# Shaping a nanobody's interface with an isomerase

The target is 5-carboxymethyl-2-hydroxymuconate delta isomerase from *Aliicoccus persicus*, possibly just one domain of it, and the binder is a 115-residue nanobody. All structures and outcomes here come from computation, not experiment.

Target sequence: MPHLYIEYTDNLDIDITRLLSVSQKALLEFPDIIPVGGLRIRAVKHTDYIIADGQANDGFVHLILKLGAGRTDQVKDEITQHLFDAVSNALDEIFDSQSIALSLELHEFTHPTLKRNNIHARFKK

Starting nanobody: QVQLVESGGGLVQAGGSLRLSCAASGFPISKNYMAWYRQAPGKEREWVAAIGGRGGFTKYADSVKGRFTISRDNAKNTVYLQMNSLKPEDTAVYYCYVVQGRRYWGQGTQVTVSA

A model of the two together, with the target as the first chain:
């Protein structure tokens, strides 16, 4: 159900394992929204990209969070801001030393999803 | 340890103003989404206003838009709620809120608006 995609450029000195862990922790602080057995986070490293005017060694990290619909705007604002802050804080050293853009977008599923997931069984009780 | 302490509540006549304070400790407010909630007797706790962490936004419930202003002072690690043009319907206990590993609430401060 909850999916996070971390898109990033290969010119950033990122500890991606840490970034995955930071993102997981941030999202699981909302267990009424993020069922642990449904959370799936992946990172995709990009090797071919152009940023801005193409004249500098710029990089990006772009977050795409996909959730089921039905939550209020205030709940969506809270969880997205919390995730953004957690990732932004984890990237402080990168922002100090490299040229980087960080962004986050939220997508809600607009049509019912099909699911078969036995991971939930490890967290029932 | 995370702690939130509200102050500035009291009794005020309709049309008056109050400024609530939420002194935070154990984390920097400048990096965190924070909110004010309120709870009137016999009603559920309701969201009132929010302020974002980094590059933050402010957002308000429709019932308080134009009358209330959320702000922060990073040097004092304190979030404020300026409440103007108060109405009897604003009578409630006001709570400060943050998520830091889990949800934290202050003890609340009573606001009473008399006709």
């Amino acid at each position: 159900m909850p999916h996070l995609y971390i898109e990033y450029t290969d010119n950033l000195d990122i500890d991606i394992t840490r970034l995955l862990s930071v993102s997981q922790k941030a999202l699981l602080e909302f267990p009424d929204i993020i069922p642990v057995g449904g959370l799936r986070i992946r990172a995709v490293k990009h090797t071919d990209y152009i940023i801005a005017d193409g004249q500098a060694n710029d990089g990006f990290v772009h977050l795409i969070l996909k959730l089921g619909a039905g939550r209020t705007d205030q709940v969506k604002d809270e969880i997205t801001q919390h995730l953004f802050d957690a990732v932004s804080n984890a990237l402080d050293e990168i922002f100090d030393s490299q040229s980087i853009a960080l962004s986050l977008e939220l997508h809600e599923f607009t049509h019912p999803t099909l699911k078969r997931n036995n991971i939930h069984a490890r967290f029932k009780k | 340890q995370v702690q939130l302490v509200e102050s500035g509540g009291g009794l005020v006549q309709a049309g008056g103003s109050l400024r609530l304070s939420c002194a935070a400790s154990g984390f920097p407010i400048s990096k965190n989404y924070m909110a004010w909630y309120r709870q009137a007797p016999g009603k559920e706790r309701e969201w009132v206003a929010a302020i974002g962490g980094r590059g933050g936004f402010t957002k308000y419930a429709d019932s308080v838009k134009g009358r209330f202003t959320i702000s922060r002072d990073n040097a004092k690690n304190t979030v404020y709620l300026q409440m103007n043009s108060l109405k009897p319907e604003d009578t409630a206990v006001y709570y400060c809120y943050v998520v830091q590993g889990r949800r934290y609430w202050g003890q609340g401060t009573q606001v009473t608006v008399s006709a």

Residues are numbered sequentially along each chain, not by an antibody scheme.

The nanobody sits mainly against a helical stretch of the target, from Gln74 to Asp92. In its CDR1 loop, Lys31 pairs with target Asp92 and Tyr33 rests on target Glu78 and Gln81. In CDR2, Arg54 also reaches target Asp92, Phe57 lies against target Gln81, and Lys59 pairs with target Asp77. Framework Trp47 meets target Gln74, while CDR3 spans target Glu78, His82, Glu29, Phe30 and Asp32.

Each trial changes one nanobody residue in the parent sequence, meaning the best design so far.

## 1. Position 52 to asparagine

Glycine 52 to asparagine — the prediction: worse. This CDR2 glycine only grazes target Gln81, and the variant has no reliable placement on the target. There may be little room here for a side chain.

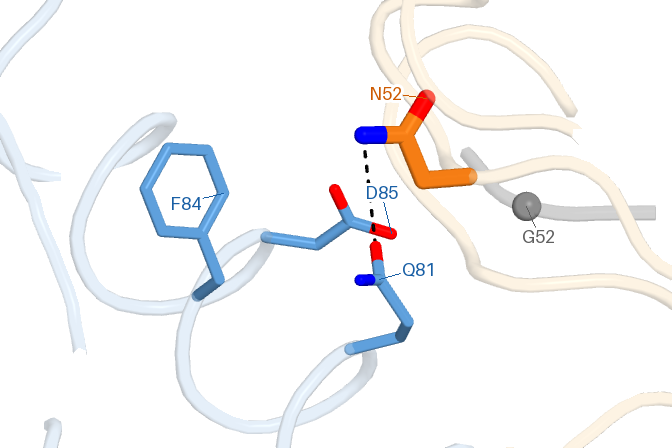
Glycine 52 to asparagine near target Gln81, Phe84 and Asp85, with old side chains gray, new ones orange and target residues blue in the close-ups. Only one of the repeated predictions is pictured each time, with dashes for its possible hydrogen bonds; only those that persist from model to model count as bonds in the text.

## 2. Position 52 to isoleucine

In the glycine 52 to isoleucine variant, predicted recognition of the target is poorer. The light touch on target Gln81 again gives way to an uncertain pose. Polar and hydrophobic replacements both lose, suggesting that glycine's smallness or backbone freedom matters.

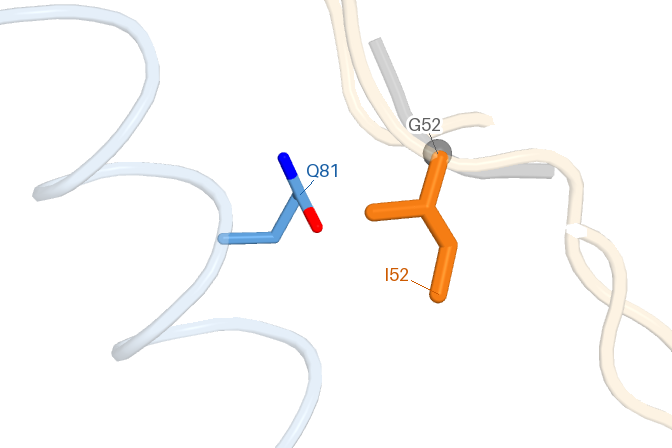
Glycine 52 to isoleucine, beside target Gln81.

## 3. Position 103 to threonine

Changing arginine 103 to threonine should make binding weaker. The CDR3 arginine forms a salt bridge with target Asp32, which short, neutral threonine cannot reproduce. The variant finds no convincing position.

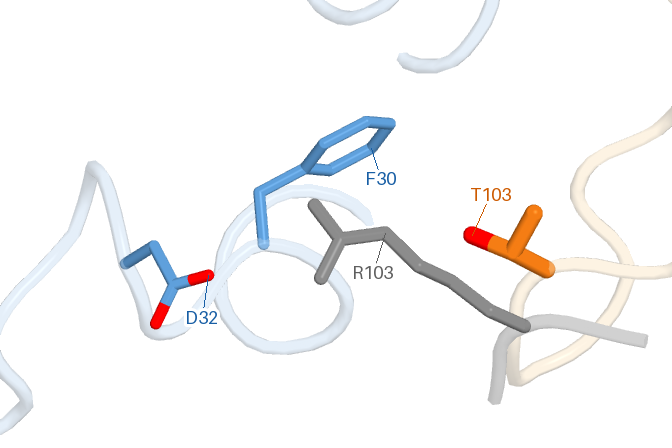
Arginine 103 to threonine, with target Phe30 and Asp32.

## 4. Position 33 to histidine

Tyrosine 33 to histidine is predicted to be worse. The tyrosine lays its ring against target Glu78 and Gln81. Histidine's smaller, more polar ring may cover them less well, and the modelled complex becomes unreliable.

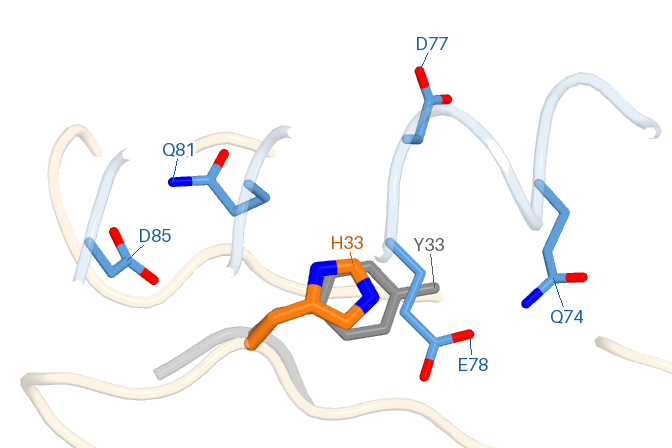
Tyrosine 33 to histidine, with target Gln74, Asp77, Glu78, Gln81 and Asp85.

## 5. Position 103 to tyrosine

With arginine 103 changed to tyrosine, modelled recognition is poorer. Tyrosine is large but has no positive charge to offer target Asp32, and no dependable pose emerges. Bulk alone seems insufficient.

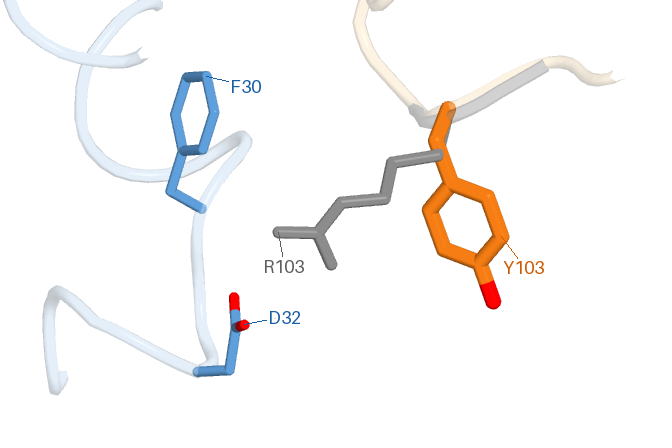
Arginine 103 to tyrosine, overlaid on the parent's pose near target Phe30 and Asp32.

## 6. Position 97 to lysine

Changing tyrosine 97 to lysine should weaken binding. This CDR3 tyrosine both lies against target Glu78 and hydrogen-bonds to it. Lysine could in principle pair with a glutamate, yet the variant's placement is uncertain. A rigid ring with a well-placed hydroxyl probably serves better than a flexible charge.

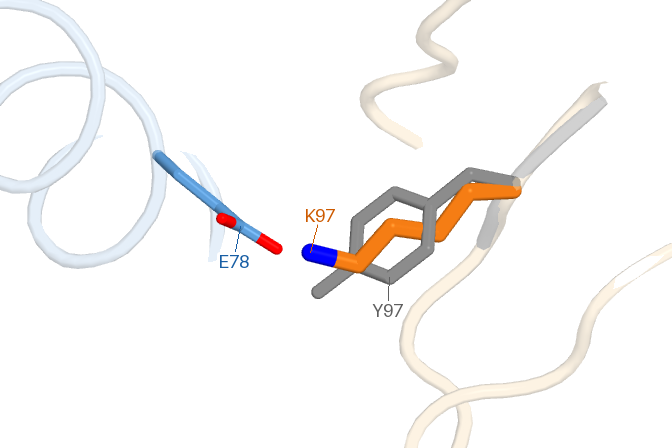
Tyrosine 97 to lysine, overlaid on the parent's pose beside target Glu78.

## 7. Position 103 to aspartate

Arginine 103 to aspartate — the computed verdict: worse. The salt-bridge partner of target Asp32 becomes negative itself, so repulsion is plausible, and the nanobody cannot be placed with confidence.

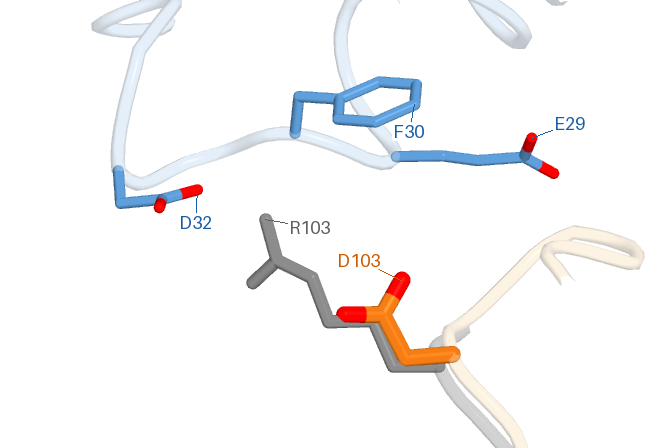
Arginine 103 to aspartate, overlaid on the parent's pose near target Glu29, Phe30 and Asp32.

## 8. Position 103 to asparagine

In the arginine 103 to asparagine variant, predicted recognition is poorer. Asparagine can donate hydrogen bonds but cannot keep the salt bridge to target Asp32, and the pose is unresolved. Every replacement tried here lacks arginine's combination of reach and positive charge, the likely common cause.

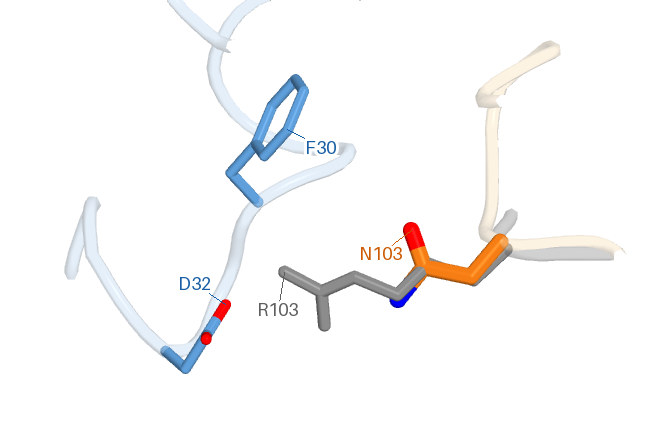
Arginine 103 to asparagine, overlaid on the parent's pose near target Phe30 and Asp32.

## 9. Position 101 to phenylalanine

Changing glycine 101 to phenylalanine should loosen binding. The glycine's backbone hydrogen-bonds to target Glu29. A large ring may crowd that close approach or reshape CDR3, and the variant has no trustworthy pose.

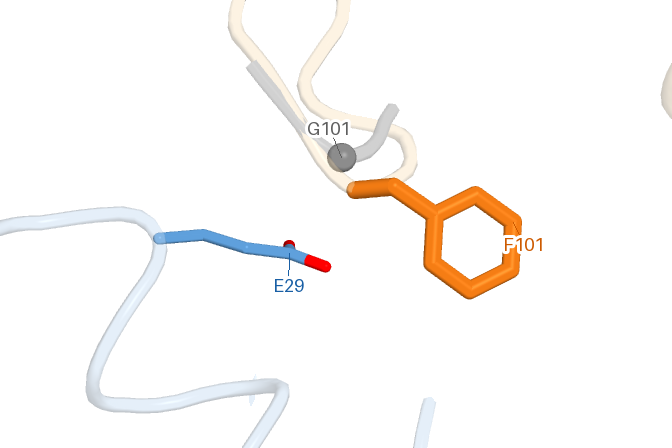
Glycine 101 to phenylalanine, beside target Glu29.

## 10. Position 33 to asparagine

Tyrosine 33 to asparagine comes out worse in the prediction. A short amide replaces the ring that covers target Glu78 and Gln81, and the binding position becomes unclear. Polarity apparently cannot substitute for that broad surface.

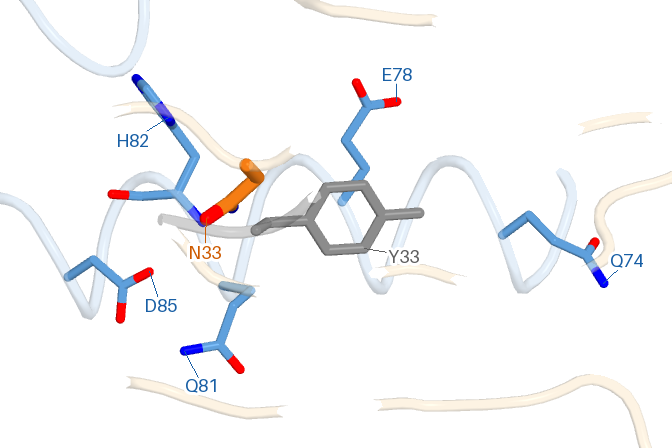
Tyrosine 33 to asparagine, with target Gln74, Glu78, Gln81, His82 and Asp85.

## 11. Position 53 to serine

With glycine 53 changed to serine, computed recognition is poorer. This CDR2 glycine just brushes target Gln81 and Asp85, yet even a small side chain leaves the complex ill defined. The contacts do not explain this, though the loop may need a backbone shape that favors glycine.

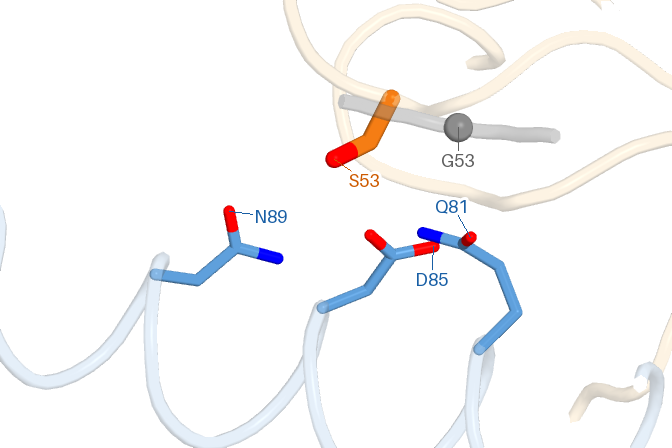
Glycine 53 to serine, with target Gln81, Asp85 and Asn89.

## 12. Position 55 to serine

Changing glycine 55 to serine should make binding tighter. This CDR2 glycine has no lasting contact with the target, whereas serine hydrogen-bonds to target Gln81. The nanobody's Phe57 stops resting on that glutamine, but the exchange appears worthwhile, perhaps because a hydroxyl suits its polar amide. Ser55 joins the parent sequence.

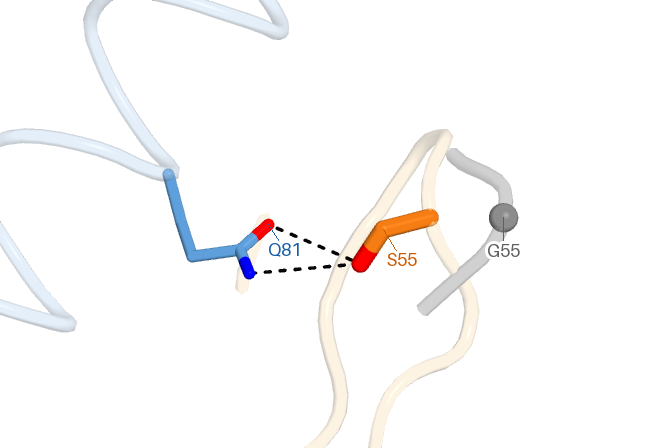
Glycine 55 to serine, beside target Gln81.

## 13. Position 33 to leucine

Tyrosine 33 to leucine — the prediction: far worse. In the current parent, Tyr33 lies on target Glu78 and Gln81, and its backbone hydrogen-bonds to target Asp85. With leucine, no credible pose remains. Hydrophobicity without the flat ring and hydroxyl seems inadequate.

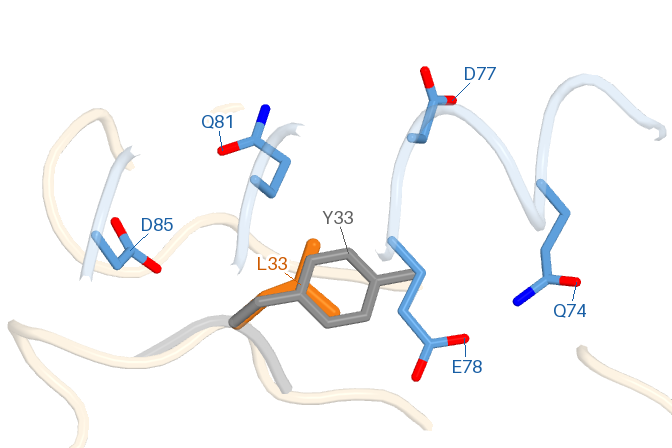
Tyrosine 33 to leucine, overlaid on the parent's pose near target Gln74, Asp77, Glu78, Gln81 and Asp85.

## 14. Position 54 to phenylalanine

In the arginine 54 to phenylalanine variant, predicted recognition is better. Arginine lies along target Phe84, Asp85 and Ser88, hydrogen-bonds to target Asn89 and forms a salt bridge with target Asp92. Phenylalanine gives up those side-chain bonds but rests against Phe84, Asp85, Ser88 and Asn89, keeping the backbone hydrogen bond to Asp85. Nearby, the nanobody's Lys31 trades its packing and backbone bond with target Asn89 for a side-chain hydrogen bond.

A ring probably suits this patch because it covers the helix surface beside an aromatic neighbor, whereas exposed salt bridges compete with water. Phe54 is carried forward.

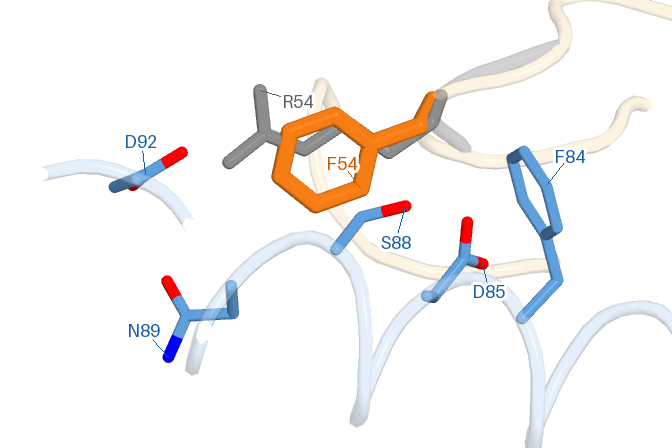
Arginine 54 to phenylalanine, with target Phe84, Asp85, Ser88, Asn89 and Asp92.

## 15. Position 32 to tyrosine

Changing asparagine 32 to tyrosine should make binding weaker. This CDR1 asparagine skims target Asp85, and the larger tyrosine merely skims Asp85 and Asn89. Meanwhile the nanobody's Lys31 loses its hydrogen bond to target Asn89 and leans against it instead. The ring seems to disturb its neighbor while adding little.

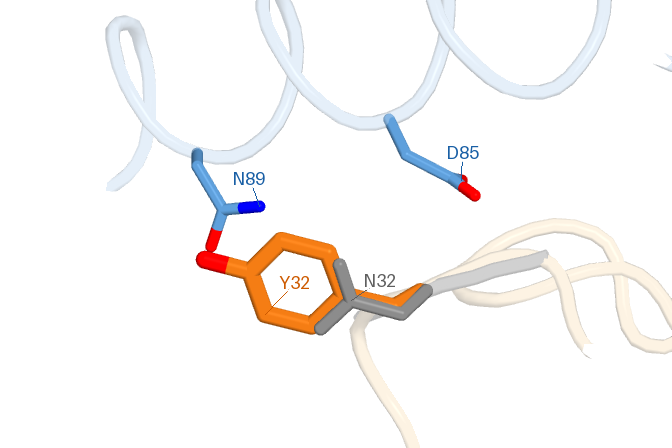
Asparagine 32 to tyrosine, with target Asp85 and Asn89.

## 16. Position 33 to arginine

Tyrosine 33 to arginine is predicted to be far worse. The tyrosine lies on target Glu78 and Gln81 and bonds through its backbone to target Asp85. Despite these acidic surroundings, arginine yields no reliable complex. With histidine, asparagine and leucine also losing, the position appears to need tyrosine's particular size and shape.

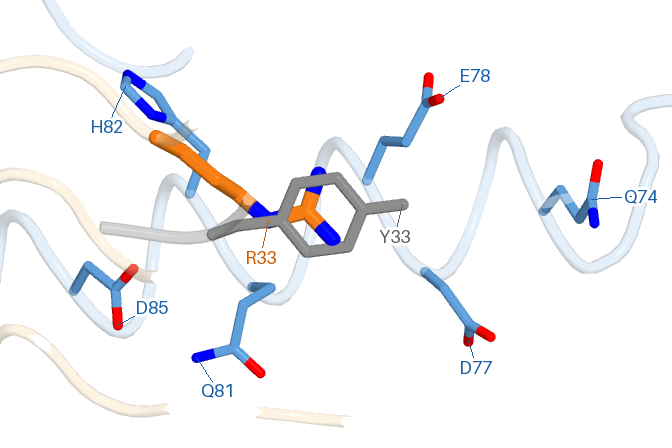
Tyrosine 33 to arginine, with target Gln74, Asp77, Glu78, Gln81, His82 and Asp85.

## 17. Position 99 to leucine

In the valine 99 to leucine variant, modelled recognition is better. Both CDR3 side chains nestle against target Glu29, Phe30 and His82, so the longer leucine may simply fill that space more fully.

The nanobody also adjusts elsewhere. Its Lys31 loses the hydrogen bond to target Asn89, and its Arg103 exchanges the salt bridge with target Asp32 for a hydrogen bond to the backbone of target Glu29. That particular salt bridge therefore looks dispensable in this setting. Leu99 enters the parent sequence.

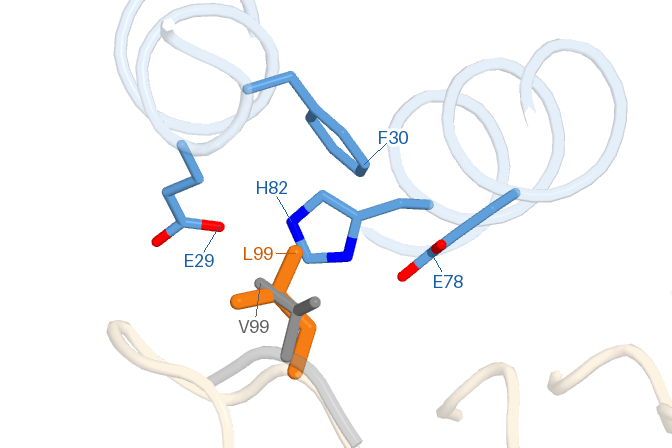
Valine 99 to leucine, with target Glu29, Phe30, Glu78 and His82.

## 18. Position 100 to alanine

Changing glutamine 100 to alanine should weaken binding. Neither residue keeps a contact with the target, so the contacts offer no explanation. Glutamine might help hold CDR3 in shape.

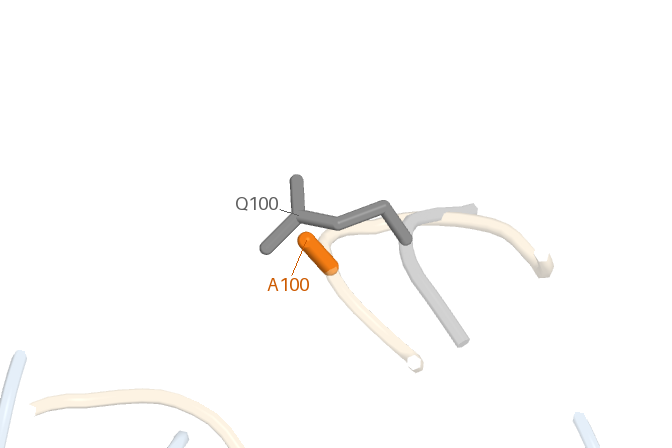
Glutamine 100 to alanine, with no target residue close enough to draw.

## 19. Position 29 to valine

Isoleucine 29 to valine — the prediction: about the same. Neither side chain at this CDR1 position engages the target consistently, and the two are chemically similar. The parent sequence keeps isoleucine.

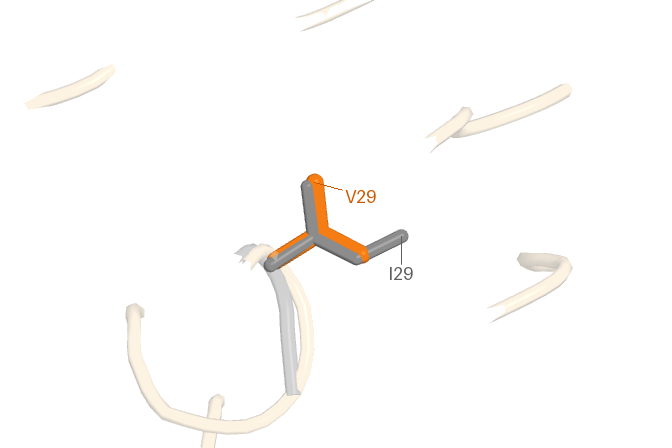
Isoleucine 29 to valine, with no target residue close enough to draw.

## The resulting design

The best design combines glycine 55 to serine, arginine 54 to phenylalanine and valine 99 to leucine. It is predicted to bind far better than the start, with a confidently modelled interface.

Final nanobody: QVQLVESGGGLVQAGGSLRLSCAASGFPISKNYMAWYRQAPGKEREWVAAIGGFSGFTKYADSVKGRFTISRDNAKNTVYLQMNSLKPEDTAVYYCYVLQGRRYWGQGTQVTVSA

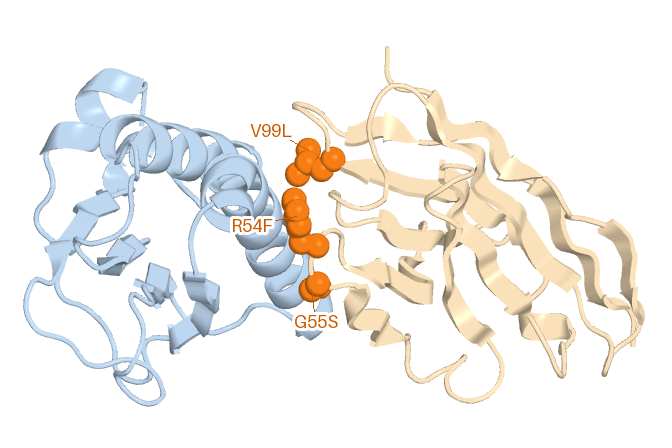
The whole final complex, with the target pale blue, the nanobody pale orange and the side chains that differ from the start as orange spheres.

## What this target wants from a binder

The predictions favor close-fitting rings and hydrophobic side chains, supported by well-placed hydrogen bonds. On the nanobody, that means tyrosine at 33 over target Glu78 and Gln81, tyrosine at 97 against target Glu78, phenylalanine at 54 beside target Phe84, and leucine at 99 against target Glu29, Phe30 and His82. Serine at 55 supplies a small polar partner for target Gln81, and position 103 prefers long, positive arginine near target Glu29 and Asp32.

The final model also pairs the binder's Lys31 with target Asp92, its Lys59 with target Asp77, and its Tyr37 and Trp47 with target Gln74, although no trial varies these positions.

The predictions argue against adding side chains at binder glycines 52, 53 and 101, putting a bulky ring at 32, or trimming Gln100. Above all, they discourage trading the binder's interface tyrosines for positive charges, however acidic the target surface looks.